Side-chain swaps in a minibinder for a YbaK domain

Our target is the YbaK/prolyl-tRNA synthetase associated region from Rhodomicrobium.

Here is the target sequence: MNDWRAFFGLLTSLGIAYETVEHEEVHTAQGLANRDMSLWEFPVKNIVVEDKAKQLYLVTMHLLTPPLDLKALAKQLGADGRFSFASPETMGAALKVLPGSVTPFALVNDTERRVRPIFDERMCASKTVSAHPLVNTMTTTIAIDDLMRLLGVNGHEPRWCALPLKVQPVS

And here is the starting minibinder: SDYLLDFLNELLDYTEAAKKSDTSDDLKKLSKRLEKIADEYNKIDKSDPEAREKIYDKLDEFQEAIQKFIN

Predicted starting complex, target first:
């Protein structure tokens, strides 16, 4: 499901209330962060990584989160070897998303459960989450509990993690 | 195969894909930094573990830096 209309139809069919803001096309997390974010309690950014065994992880965190320590995260998750970023081809096959539109909402497309969702534990303190609805010209807000219901469509269970951050160099 | 070369090639491929959708000067500078790391890799003694570790550390730092251009 790579059509935002079909995705909103799914939310409606599940009884999930949502609010959507339309905006100009955004290609990166940095581009989204440059906008007025006061409308959103927990706007997210995402990375898709794979380990040496080709296991895919979707890591979801607050948009303003500093760069992750991916080496430490791989160790924390018990991953096979180091993480590499998933290719656009791999993301398209597993999640049906285009580059710049990665979102936890795309897990509805992962019918084989190839992707393990890893969620920043800080999301638990938020009532809502805001993410792209499979298109990078919109940002859709739903309740966190409703995100869990949405993940239930294909039986995904997120792992809640304290995401390790890279230590910033002193300038 | 060669783990270090695989890591380098994965970052090269990802950066080229990111450049297709992001034309910022910051990403262009970062891309040039990766090309410099690639040139350095081509010049080292591939059997020298210390030289290999220095390249790995640069690739790890690059991977950290490129994170803000993904989503």

Every structure and binding effect I describe is computed, not measured.

We begin with D6N, in helix 1 of the binder, where the aspartate only grazes the target's R82. The predicted outcome is a loss of binding against the starting design, which remains our reference, the best design so far. The candidate has no reliable pose, and so faint a contact doesn't explain the loss.

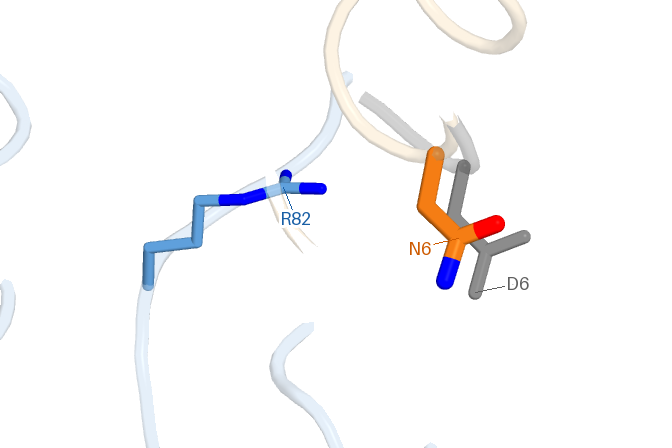
D6N beside target R82, with the old side chain in gray, the new one in orange and the target in blue. In every panel, a dashed line is a polar contact in that particular model; the text counts only contacts that most of the models share.

Next comes I70T, in the binder's tail, where isoleucine rests against target I47 and F85. We can flag this candidate as probably indistinguishable from the reference in computed binding, and we keep isoleucine. Threonine holds on to F85 and lets go of I47, which suggests that the I47 contact adds little.

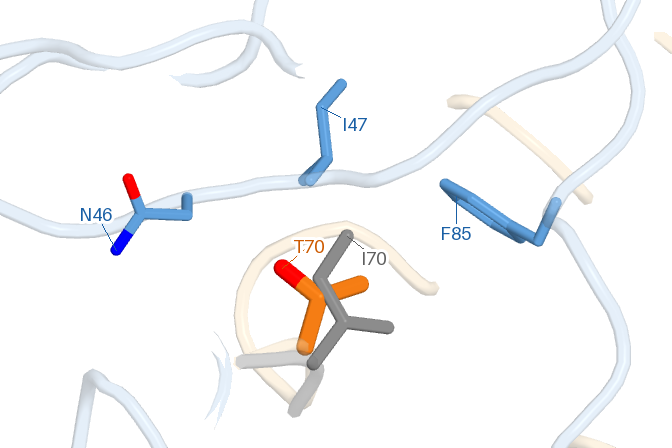
I70T with target N46, I47 and F85.

I66M changes an isoleucine in binder helix 3 that also leans on target F85. Here, predicted binding is unaffected, and the reference stands. The candidate can't be placed with confidence, so I can only suggest that one hydrophobic side chain stands in for another.

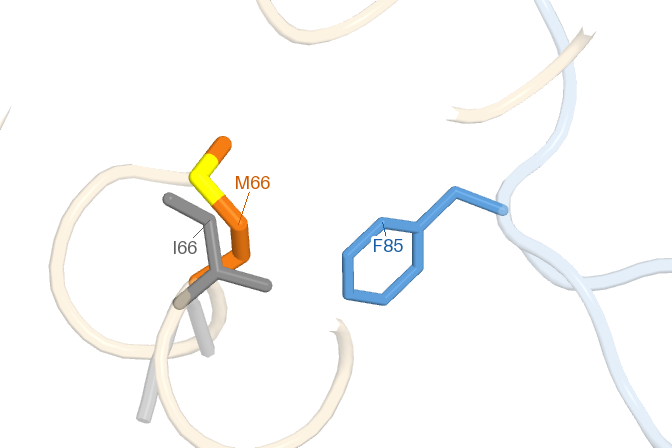
I66M beside target F85.

K68G removes a lysine in the binder's tail that brushes target T28, A29 and Q30. The modelled outcome is no real change in binding, so we leave the swap behind. Glycine just skims Q30. Elsewhere, binder D60 trades its salt bridge with target K166 for one with K71, binder Y56 meets target R82 as E10 loses its bridge there, and binder I70 leaves target I47. These shifts may cancel out.

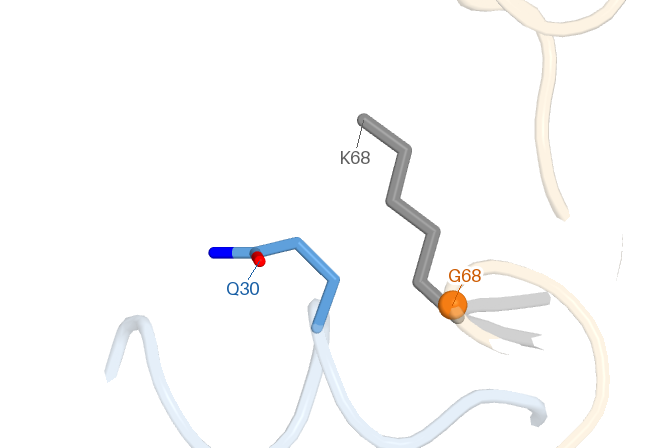
K68G beside target Q30.

Now take Q67E, in binder helix 3. The glutamine lies against target P67, L68, L70 and F85, and hydrogen bonds to the L68 backbone. The prediction flags this one as probably looser than the reference, so glutamine stays. No dependable pose emerges, but glutamate can't donate a hydrogen bond, and its charge would probably sit badly among these nonpolar neighbors.

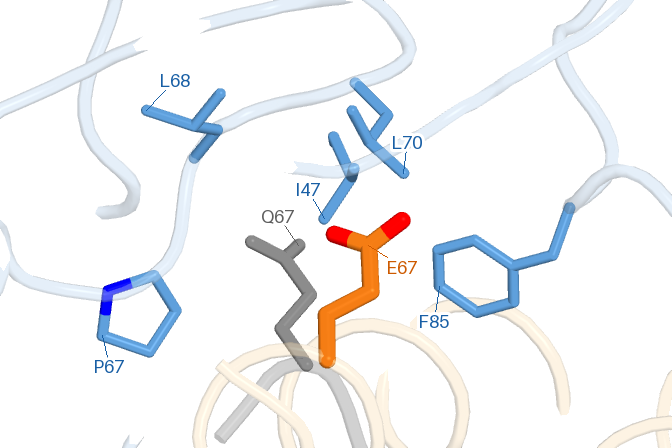
Q67E laid onto the reference pose, with target I47, P67, L68, L70 and F85.

One turn back along that helix, E64Q neutralizes a glutamate that touches target K166. With this swap, predicted binding suffers, and we keep glutamate. We have no trustworthy pose to inspect. Since the two side chains are similar in size, the likely cost is lost attraction to the positive lysine.

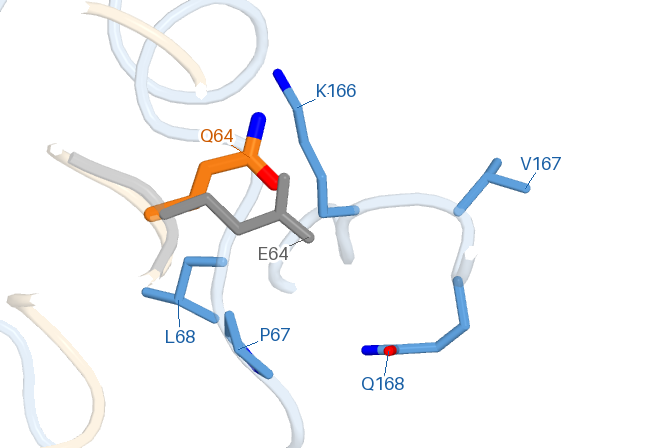
E64Q laid onto the reference pose, with target P67, L68, K166, V167 and Q168.

Q67W returns to the binder glutamine that bonds to the backbone of target L68 amid nonpolar side chains. The computed outcome is a loss of binding, and the reference holds. The pose is uncertain. With both glutamate and tryptophan faring worse, I infer that this spot prefers a slim, neutral amide that can reach the backbone.

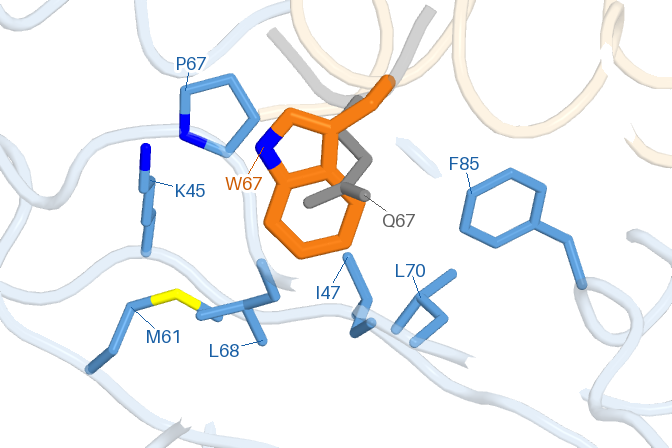
Q67W with target K45, I47, M61, P67, L68, L70 and F85.

D60G, also in binder helix 3, replaces an aspartate that forms a salt bridge with target K166. This candidate is flagged as probably looser than the reference in the prediction, and we set it aside. It has no convincing pose. Losing a negative charge near the target's basic residues could be responsible, and glycine may also destabilize the helix.

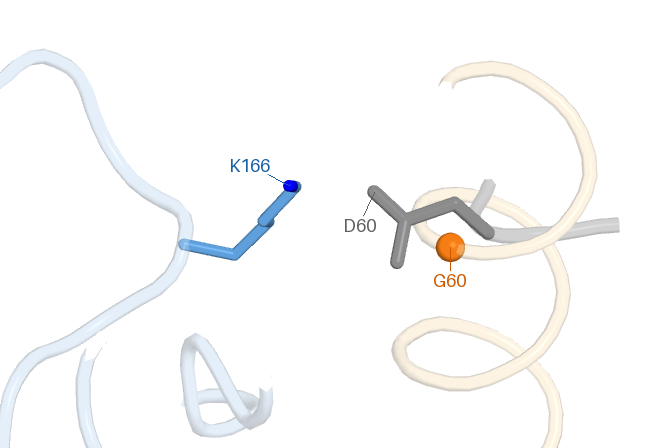
D60G beside target K166.

Over in binder helix 1, F7L changes a phenylalanine that lies against target R82. As for modelled binding, it suffers, so phenylalanine stays. We can't say reliably where the leucine sits. A flat aromatic ring can pair favorably with arginine, and it may offer a broader packing surface than leucine does.

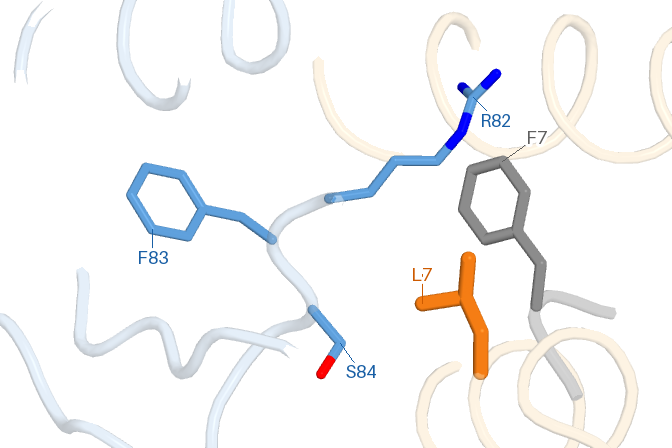
F7L with target R82, F83 and S84.

A turn further along, E10N replaces a binder glutamate that makes a salt bridge with target R82. The predicted outcome is a gain in binding, and this candidate becomes the reference. Asparagine hydrogen bonds to the backbone of target F85 and touches S87. Binder F7, Y14 and Y56 pick up contacts with target S84, M91 and R82, respectively. Meanwhile, binder D60 loses its bridge to target K166, and binder Q67 eases off target L70 and F85. The short amide may seat the helix better, since a backbone hydrogen bond offers a firmer anchor than a flexible arginine does.

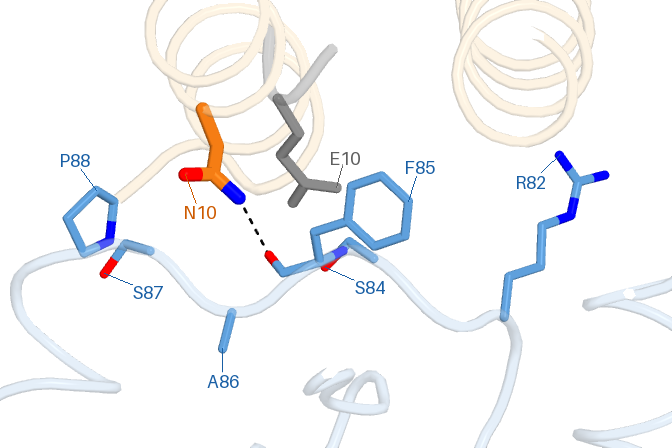
E10N with target R82, S84, F85, A86, S87 and P88.

With that swap in place, consider S21M, near the end of binder helix 1, where serine has a backbone hydrogen bond with target H27. We can flag this one as probably far tighter than the reference in computed binding, and we carry it forward. Methionine settles against target H27, P99 and G100. The likely reason for the gain is reach: a long, flexible, nonpolar side chain can cover a surface that serine is too small to fill.

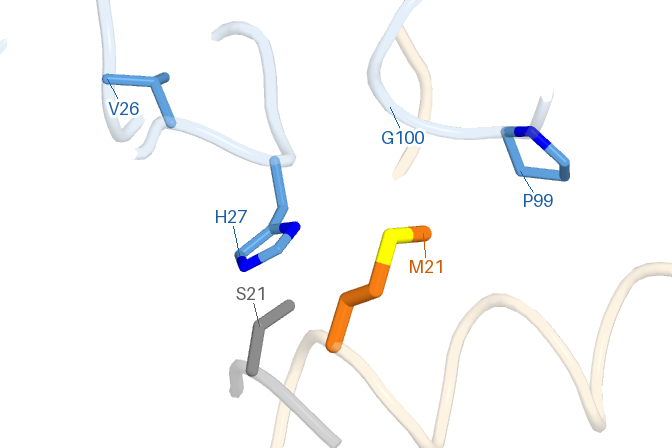
S21M with target V26, H27, P99 and G100.

I66K takes us back to the isoleucine in binder helix 3 that contacts target F85. On this swap, predicted binding suffers badly, and the reference is unchanged. No pose is well supported. Methionine is tolerated here in the starting design, so the trouble is probably the cost of burying a charge against a hydrophobic patch.

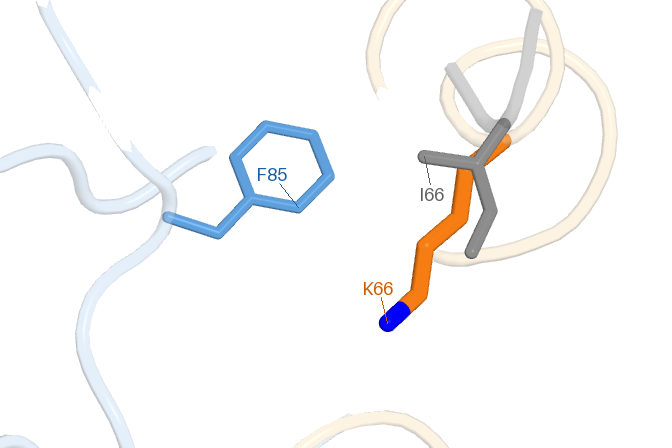
I66K beside target F85.

F7Y adds a hydroxyl to the phenylalanine in binder helix 1, which now rests on target S84. The expected outcome is no real change in binding, and we stay with phenylalanine. Tyrosine touches both R82 and S84 on the target. Taken with the leucine result, this suggests that the ring matters and the hydroxyl is optional.

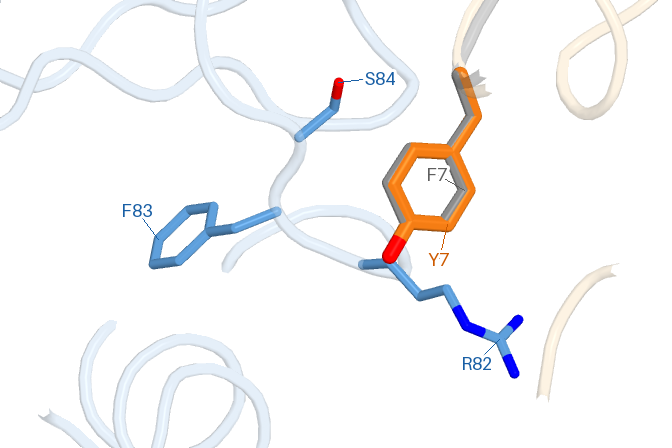
F7Y with target R82, F83 and S84.

D60N revisits the aspartate in binder helix 3, whose salt bridge in the current reference is with target R82. The prediction marks it as probably looser than the reference, so aspartate stays. Asparagine lies against target K71 instead. Binder Y56 and D57 also engage that lysine, and binder E64 bonds to the backbone of target L70, while binder N10 and Q63 lose contacts with target S84. Glycine and asparagine both remove the negative charge, which makes that the likeliest common cause.

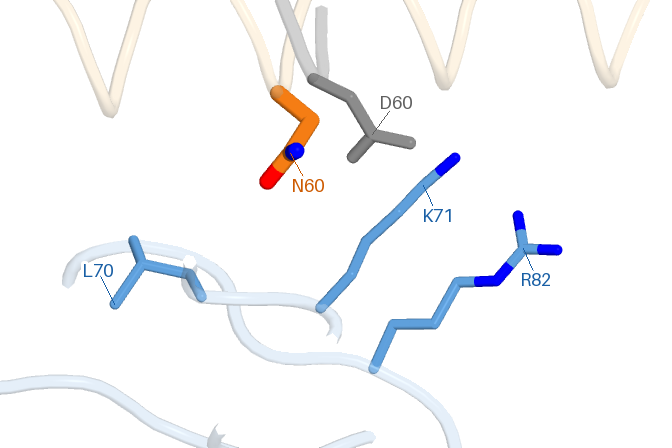
D60N with target L70, K71 and R82.

D6R reverses a charge in binder helix 1, where the aspartate now forms a salt bridge with target K54. In this case, predicted binding improves, and we have a new reference. Arginine bridges to target E50, hydrogen bonds to the backbones of D51 and K52, and lies along K54 despite their like charges. Binder Y3 gains a contact with target D51 and bonds to the backbones of E50 and S84, while binder I70 leaves target F85. Remember that merely neutralizing this position fares worse in the starting design. So the benefit probably comes from arginine's own reach, charge and hydrogen bond donors.

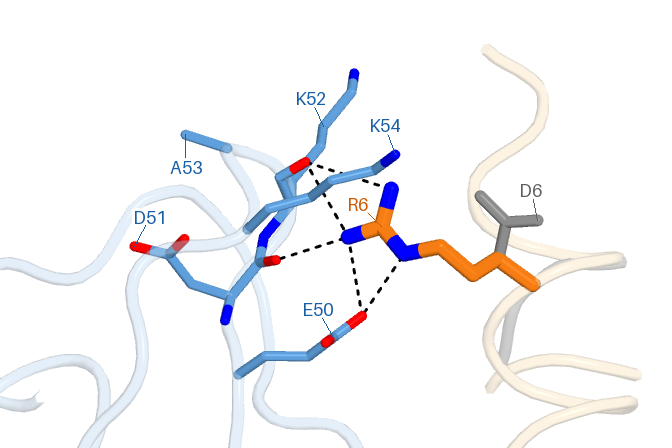
D6R with target E50, D51, K52, A53 and K54.

L11Y changes a leucine in binder helix 1 that sits against target F85. The computed outcome is a large loss of binding, and we keep leucine. Tyrosine finds no lasting contact with the target, and binder Y3 loses its hold on target E50, D51 and K52. New contacts from binder R6, D57 and I70 to target S84, K71 and F85, respectively, apparently don't compensate. The larger, more polar ring probably doesn't fit the leucine's space.

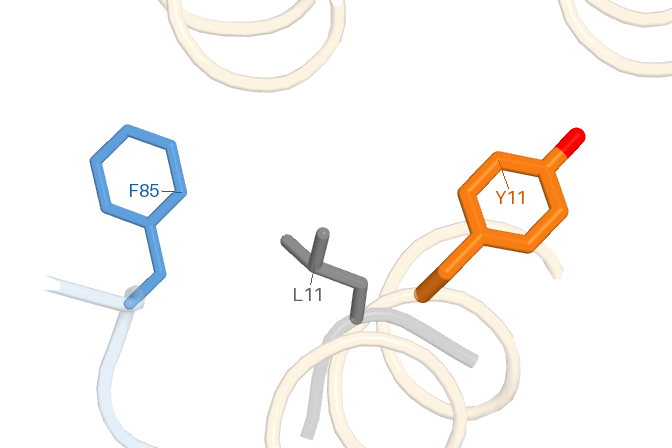
L11Y beside target F85.

That leaves the design carrying E10N, S21M and D6R as the best of the series. It is predicted to bind far better than the start, with a confidently modelled interface.

Here is its sequence: SDYLLRFLNNLLDYTEAAKKMDTSDDLKKLSKRLEKIADEYNKIDKSDPEAREKIYDKLDEFQEAIQKFIN

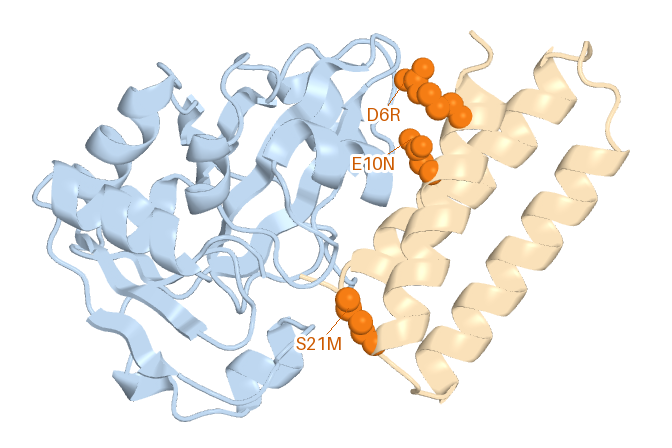
The whole final complex, with the target in pale blue, the binder in pale orange and the side chains that differ from the start as orange spheres.

So what does this target want from a binder? The predictions favor hydrophobic side chains at binder positions 11 and 66, which join Y14 around target F85, and a long nonpolar one at 21 to cover target H27, P99 and G100. They favor neutral amides at binder positions 10 and 67 that bond to the target's backbone. Binder Y3, Q63 and N71 make such bonds too, though no swap tests them. Around that core, they favor an aromatic ring at binder position 7, arginine at 6 facing target E50, and acids at 60 and 64 facing target R82 and K166.

Binder positions 68 and 70 look more forgiving. What the predictions tell us to avoid in the binder is lysine at 66, tyrosine at 11, an acid or a bulky ring at 67, asparagine at 6, and giving up the ring at 7 or the negative charges at 60 and 64.